The starting design is a nanobody modelled against the bacterial UPF0235 protein C0602_01905. Structures and effects on binding are all computational judgements of a predicted interface, not measurements.

Target: MNISLYIQPGAKKSEISGFHDGKLKIRICAPPVEGAANEAVVKFIAKILGTSKSKIKIISGEKSRHKTLQIDMPECDIIEKLGL

Starting design: QVQLVESGGGLVQPGGSLRLSCAASGSIFGNSSHGWYRQAPGKQRELVAHIIPGDRTVYADSVKGRFTISRDNAKNTVYLQMNSLKPEDTAVYYCNEFSYEPGPSEDEPAKLYTSWGQGTQVTVSS

Backbone model:
């Protein structure tokens, strides 16, 4: 299943804050280094879904606040855990 | 408090159509996601269709091409158009809403809440 995210960097801690423009809005805590926000996003989503980071890939928006993740899990499980 | 009220269920012959409605009150509807679930006697409740803001949809394989979920933000209402109905579609259909509430402080995570309607019976029988 592919999910669309809106990422707000620079947060004190990573959290889901609702929906933004049809996307799951996420505040991300990550250091200001290249790739750290992307790694933090994958780690955070994997933690919520109770799965490994290897099941989650950023397939678009690596340099953008608007990201698409591909998640190798049943769609019903993703919906129930993320409210998608 | 969110309240969800389903309507539009009933008895229909195989091949027929029904349109379910779910009226939401007390909801920040445009910033929530919604779904239809069903439960047949002796079976577990299963997802039928789901819709989020921006109108992205997900369907169970068993209903793809026959059912359409939609919503009207002006009326705070979610719909399920059911076409080409089969006896296996017989169940109680429940509407739900997923919403996020902010934590007590900026440092607390938002909390996911699920609200359910009372259900509406759909019976497909010759």

Residues are numbered sequentially along each chain, not by an antibody scheme. The binder's Leu47, His50, Ile52, Val58 and Phe98 cover the target's last helix and tail, from Glu75 to Leu84. Binder Tyr100, in CDR3, lies between that helix and neighbouring strands, while binder Asn31, Ser33 and Pro53 surround target Phe19.

## Candidate 1

H50F and E108K change the binder's CDR2 and CDR3. His50 packs against target Ile79 and Leu84 and hydrogen-bonds to the Leu84 backbone, while Glu108 grazes target Lys13 and Glu15. The variant's predicted grip loosens sharply, and no reliable pose emerges. Phenylalanine cannot form histidine's side-chain hydrogen bonds, though the charge reversal may also contribute.

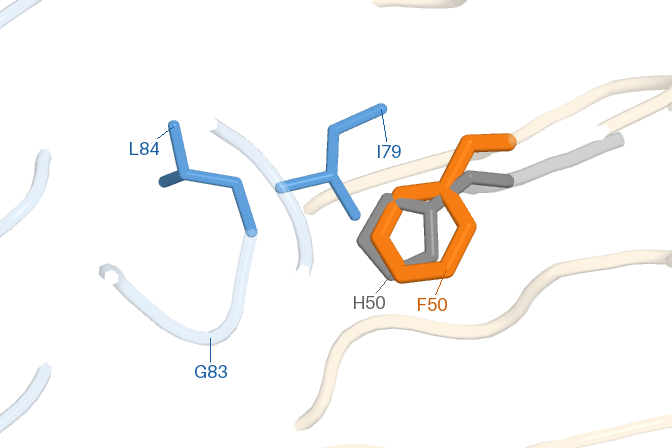
H50F beside target Ile79, Gly83 and Leu84, with the old side chain gray, the new one orange and target residues blue. In every panel, a dashed line is a polar contact in that particular model; some don't hold up in repeat predictions, and the text doesn't count them.

## Candidate 2

N31V, Y100M and P109S come together. Asn31 rests on target Phe19, and Pro109 brushes target Lys13 and Glu15. Tyr100 contacts target Ile16, Gly18, Leu24 and Leu82, hydrogen-bonding to the Leu82 backbone. The variant is predicted to bind far worse and has no convincing placement. Flexible methionine may poorly replace a flat, hydrogen-bonding ring.

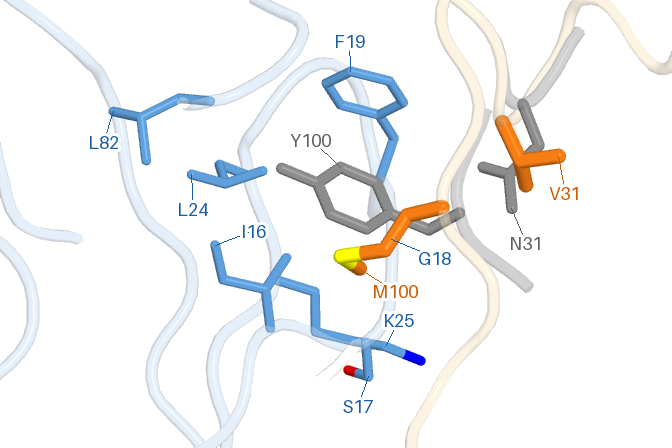
Y100M and N31V overlaid on the earlier pose, near target Ile16, Phe19 and Leu82.

## Candidate 3

Y100M returns with I52L, in CDR2, where isoleucine touches target Leu84. In prediction, the pair falls far below the best design so far, without a dependable pose. Methionine at 100 is the likelier cause, since it recurs and the other change is conservative.

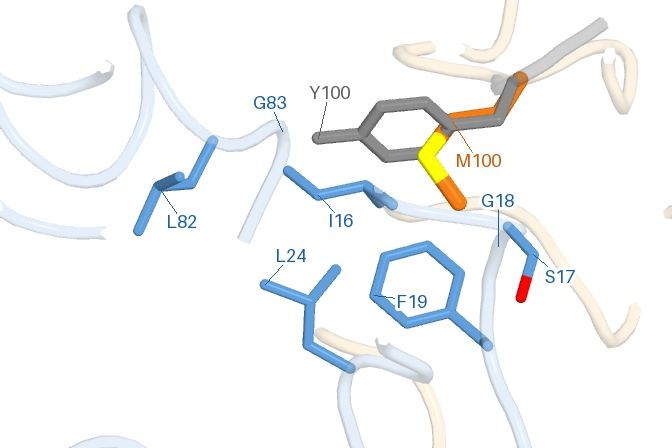
Y100M overlaid on the earlier pose, near target Ile16, Leu24 and Leu82.

## Candidate 4

V58P, F98S and P109A alter Val58, against target Glu75 and Ile79; Phe98, against target Ile79, Glu80 and Gly83; and peripheral Pro109. They are expected to weaken binding greatly, and the placement becomes uncertain. Serine probably leaves the helix uncovered, while proline may distort the binder's backbone.

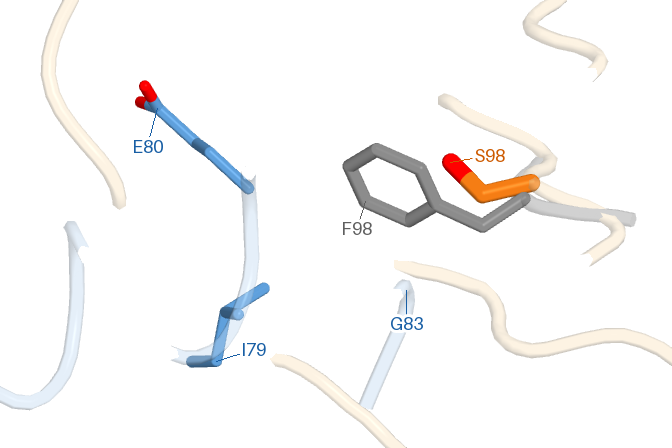
F98S overlaid on the earlier pose, beside target Ile79, Glu80 and Gly83.

## Candidate 5

S32I, S33T and P109I introduce branched side chains. In CDR1, Ser32 skims target Phe19, while Ser33 packs against it and hydrogen-bonds to the target's Gly83 backbone. Pro109 makes only glancing contact. The predicted call is much reduced binding, with no trustworthy pose. Crowding near Phe19 is one possible explanation.

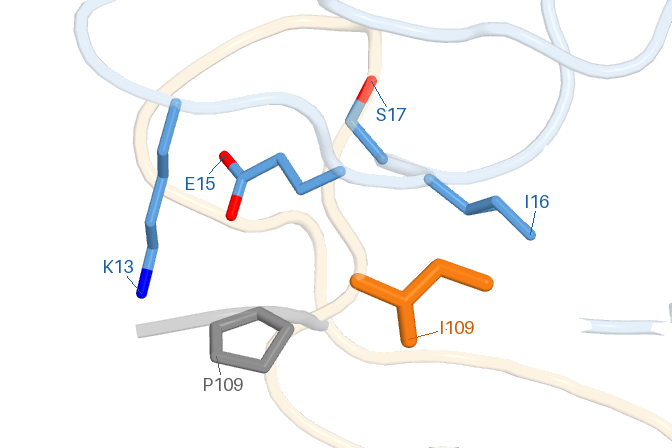
P109I overlaid on the earlier pose, near target Lys13 and Glu15.

## Candidate 6

G54N, Y100F and D107Y affect Gly54, which grazes target Gly22; Tyr100, bonded to target Leu82; and Asp107, whose backbone hydrogen-bonds to target Lys13. The modelled grip loosens. Asn54 packs on Gly22 and Pro109 on target Glu15, but Tyr107 has no lasting contact. Phe100 reaches target Phe19 yet loses Leu82, suggesting that tyrosine's hydroxyl supplies that hydrogen bond.

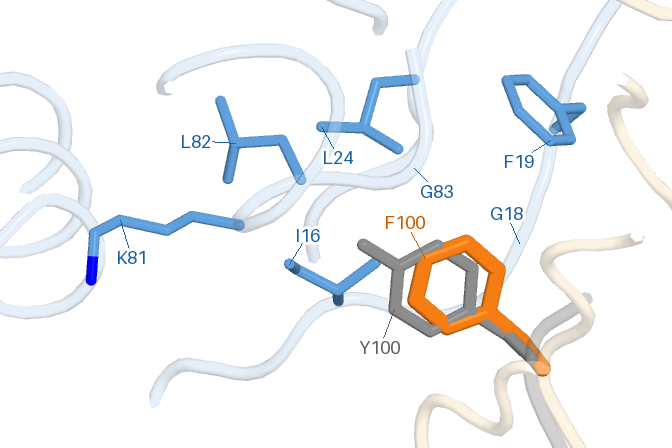
Y100F among target Ile16, Phe19, Leu24 and Leu82.

## Candidate 7

N31R joins Y100F, changing a residue on target Phe19 and the ring bonded to target Leu82. The variant is computed to bind far worse, with no settled pose. Long, charged arginine may compound the loss of the hydroxyl.

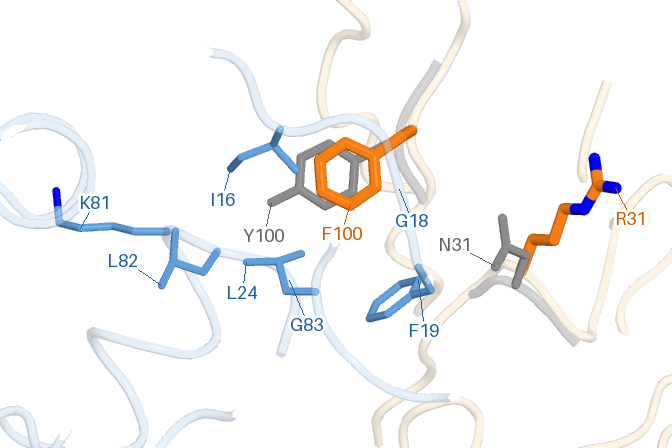
Y100F and N31R near target Phe19, Leu24 and Leu82.

## Candidate 8

G54A and Y59R change light contacts with target Gly22 and Glu75, respectively, while Y100T replaces the ring between strands and helix. The set is predicted to underperform the best design so far by a wide margin, and its placement is unreliable. Threonine is probably too short to span tyrosine's site.

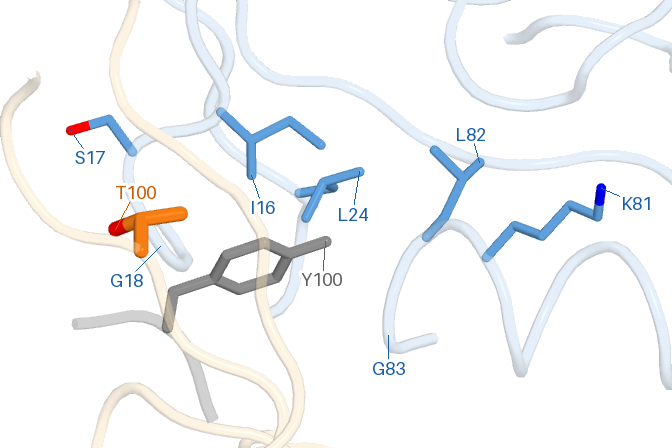
Y100T near target Ile16, Leu24 and Leu82.

## Candidate 9

S32M, I52E and E106D alter Ser32, bordering target Phe19; Ile52, on target Leu84; and Glu106, skimming target Lys12, Lys13 and Glu15. Binding is expected to weaken severely, and no credible pose appears. A carboxylate against leucine is a plausible liability, because burying charge is costly.

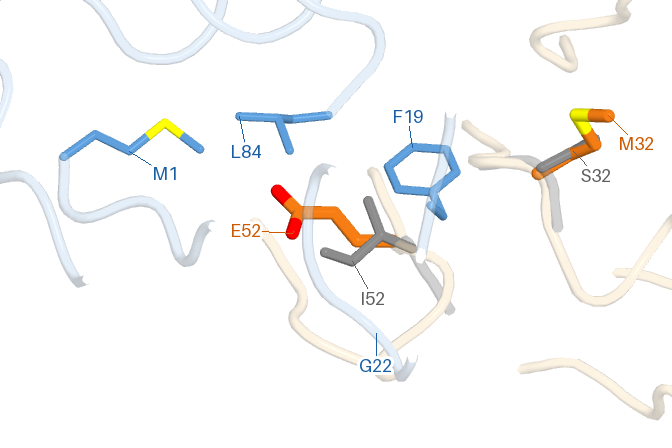
I52E and S32M overlaid on the earlier pose, near target Phe19 and Leu84.

## Candidate 10

Y100F removes the hydroxyl near target Leu82, and E108A trims a side chain that brushes target Lys13 and Glu15. The prediction is reduced binding. Phe100 still packs against target Ile16, Leu24 and Leu82, but without the hydrogen bond. Ala108 makes no steady contact, and Phe98 leaves target Glu80. Every Phe100 variant has lost ground, suggesting that a ring alone is insufficient.

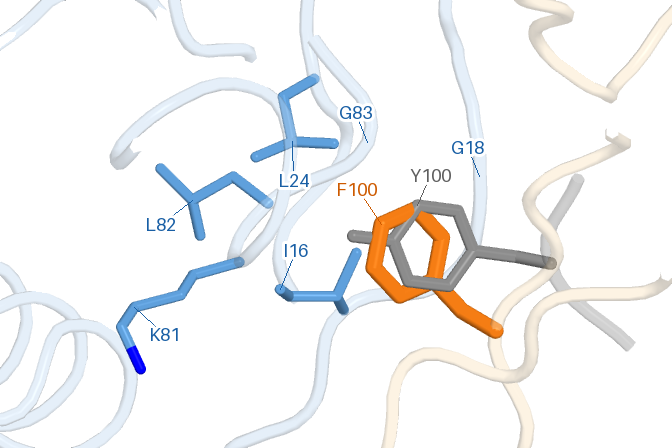
Y100F beside target Ile16, Leu24 and Leu82.

## Candidate 11

Y59W, F98L and P109V change Tyr59, grazing target Glu75; Phe98, over target Ile79, Glu80 and Gly83; and Pro109 at the rim. The computed grip loosens greatly, leaving the pose in doubt. Leucine may lack the reach needed at 98, although its effect is not isolated.

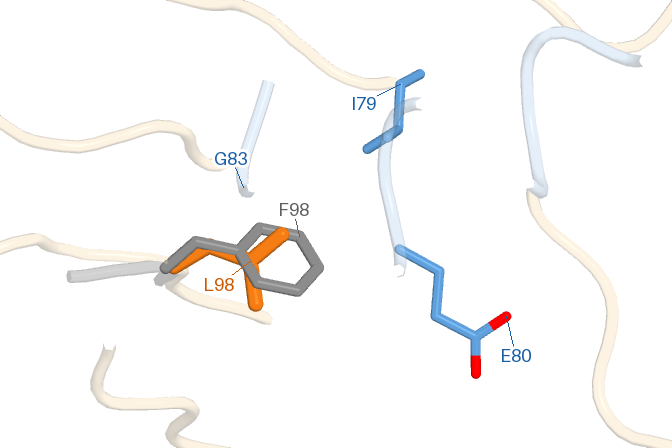
F98L beside target Ile79, Glu80 and Gly83.

## Candidate 12

P53V replaces a proline on target Phe19, and Y100W enlarges the ring bonded to target Leu82. The variant is predicted to bind better, and both mutations are carried forward.

Val53 touches Phe19 and target Gly22. Trp100 trades target Leu24 for Phe19 and keeps the Leu82 hydrogen bond, plausibly through its indole NH. Binder Ser33 shifts its bond from the target's Gly83 backbone to that of Leu84, and framework Tyr37 packs against and bonds to target Glu80. A broader ring that still donates a hydrogen bond may suit this site, though Val53 could share the credit.

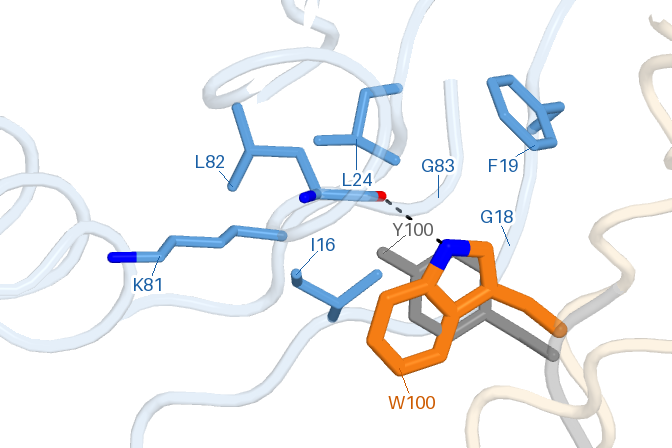
Y100W among target Ile16, Gly18, Phe19 and Leu82.

## Candidate 13

G54V enlarges the residue grazing target Gly22, F98R replaces the ring on target Ile79, Glu80 and Gly83, and W100Y restores tyrosine beside target Leu82. The set is modelled to underperform the best design so far. Val54 packs on Gly22, Arg98 bonds to the target's Ile79 and Leu84 backbones, and Tyr100 keeps the Leu82 bond, but Tyr37 loses Glu80. Giving up tryptophan may be the cost, though the contacts do not settle it.

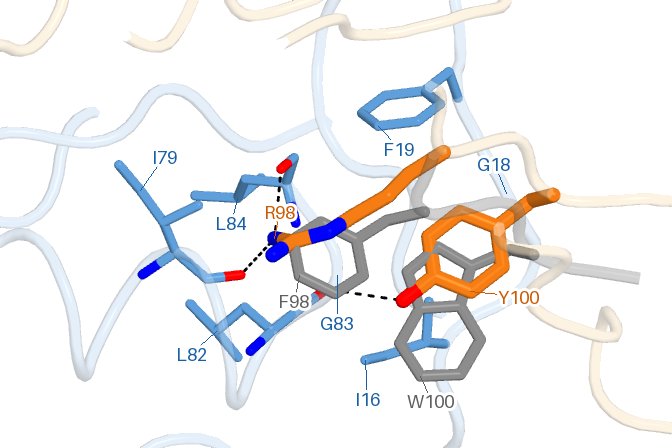
W100Y and F98R near target Phe19, Ile79, Leu82 and Leu84.

## Candidate 14

N31Q and G54L lengthen residues that only skim target Phe19 and Gly22, and L112I reshapes a CDR3 side chain resting on target Gly83. They are expected to weaken binding markedly, with no reliable pose. Every candidate enlarging Gly54 has fared worse, so glycine's flexibility may matter, though it never changes alone.

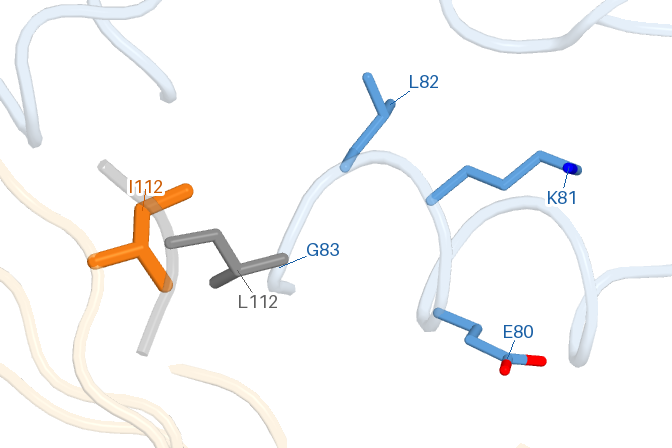
L112I near target Leu82 and Gly83.

## Candidate 15

I52L, F98R and P109T change Ile52, on target Leu84; Phe98, on target Ile79, Glu80 and Gly83; and Pro109, grazing target Glu15. The predicted call is enhanced binding, and all three are kept.

Leu52 now reaches Ile79 as well. Arg98 packs on Gly83 and bonds to the Leu84 backbone, while Thr109 packs against and bonds to Glu15. Trp100 shifts its packing from target Leu82 to Gly83, and Tyr37 loses Glu80. Arginine may suit the exposed carbonyls at a helix end, and threonine offers a hydroxyl that proline lacks. Evidently Leu52 and Arg98 can be accommodated, despite their earlier appearances.

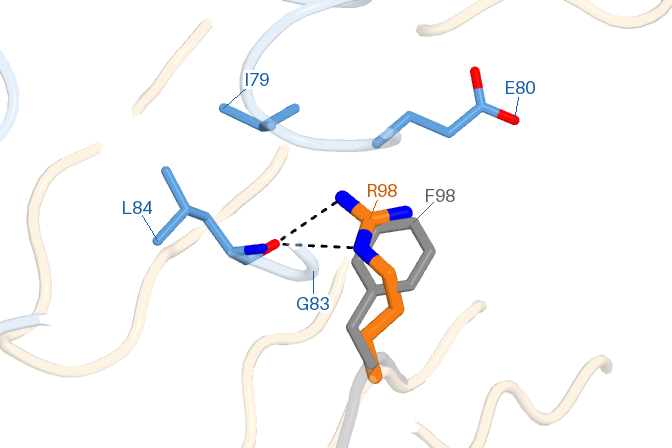
F98R beside target Ile79, Glu80, Gly83 and Leu84.

## Candidate 16

L52Y enlarges the residue on target Ile79 and Leu84, and R98A truncates the one on target Gly83 and Leu84. The predicted grip loosens drastically, and the binder finds no convincing position. Tyrosine may crowd the tail, while alanine, like serine earlier, probably leaves a gap.

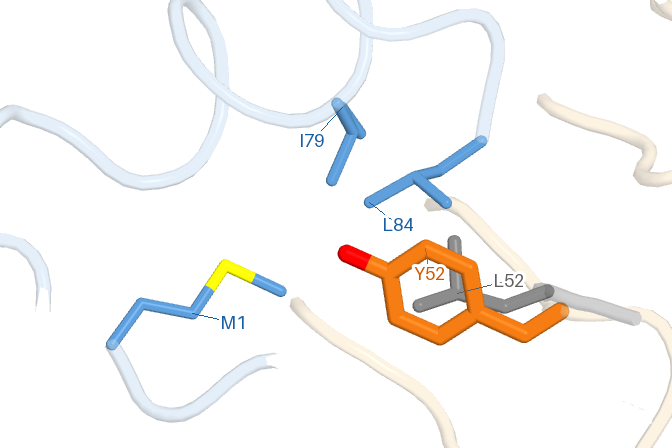
L52Y overlaid on the earlier pose, near target Met1, Ile79 and Leu84.

## Candidate 17

D55G and D107V replace aspartates that now have no steady target contact. R56Q changes a CDR2 arginine that packs on target Met1 and hydrogen-bonds to the target's Asn2 backbone. The variant is predicted to bind better and becomes the best design so far.

Gln56 keeps the Asn2 bond, Gly55 makes no steady contact, and Val107 grazes target Arg27. Leu52 picks up Met1, His50 packs on target Leu84, and Arg98 exchanges its Leu84 bond for packing on target Glu80. The mutated residues' own contacts hardly explain the gain; glycine may let CDR2 settle more comfortably.

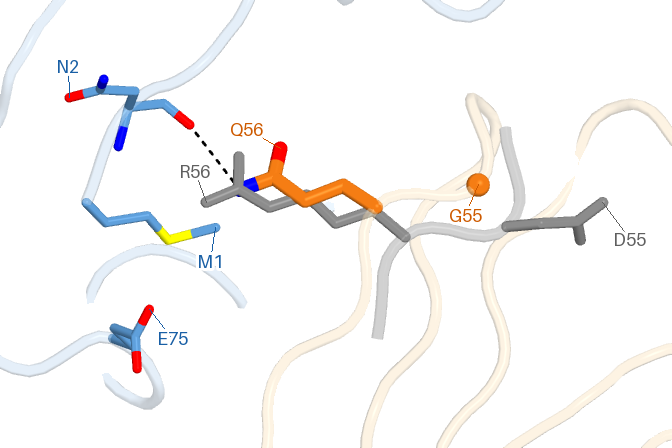
R56Q and D55G near target Met1, Asn2 and Glu75.

## Candidate 18

H50P, L52A and P102G alter His50, on target Ile79 and bonded to Leu84; Leu52, on target Met1 and Leu84; and Pro102, brushing target Ser17. In prediction, the set falls far short of the best design so far.

Pro50 touches target Cys76 and Ile79 but loses Leu84, Ala52 loses Met1, and Gly102 has no steady contact. Val53 and Val58 also shed packing. New hydrogen bonds from Tyr37 and Arg98 to the target helix apparently cannot offset the thinner CDR2 surface.

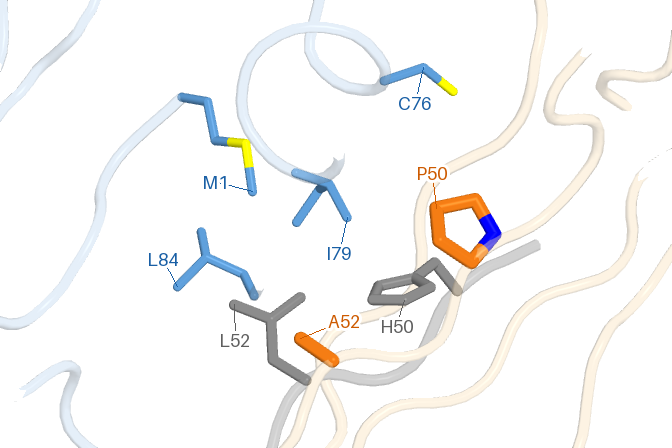
H50P and L52A near target Met1, Cys76, Ile79 and Leu84.

## What the predictions favor

The overall best is candidate 17, carrying I52L, P53V, D55G, R56Q, F98R, Y100W, D107V and P109T. Its interface is confidently modelled, and it is predicted to bind far better than the starting design.

Final design: QVQLVESGGGLVQPGGSLRLSCAASGSIFGNSSHGWYRQAPGKQRELVAHILVGGQTVYADSVKGRFTISRDNAKNTVYLQMNSLKPEDTAVYYCNERSWEPGPSEVETAKLYTSWGQGTQVTVSS

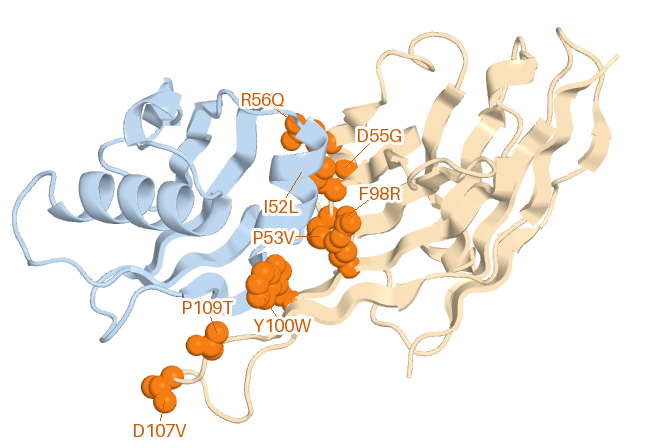
The final complex, with the target pale blue, the binder pale orange and side chains differing from the start shown as orange spheres.

The predictions favor nonpolar packing combined with hydrogen bonds to the target's C-terminal backbone, although no mutation is tested alone. Binder position 100 suits a large aromatic donor, with tryptophan covering target Ile16, Gly18 and Phe19 and bonding to Leu82 and Gly83. Binder His50 and the small Ser33 bond to target Leu84, and position 98 suits a long side chain, such as arginine, over target Glu80 and Gly83.

Medium aliphatic residues at binder positions 47, 52, 53, 58 and 112 complete the packing. At the rim, polar side chains fit: binder Gln56 bonds to target Asn2, and Thr109 to target Lys13 and Glu15.

The changes to avoid are those that accompany weaker predicted binding: losing the ring or donor at 100, replacing His50 with a nonpolar residue, shortening 98, placing a charged, aromatic or tiny residue at 52, and enlarging Ser32 or Gly54.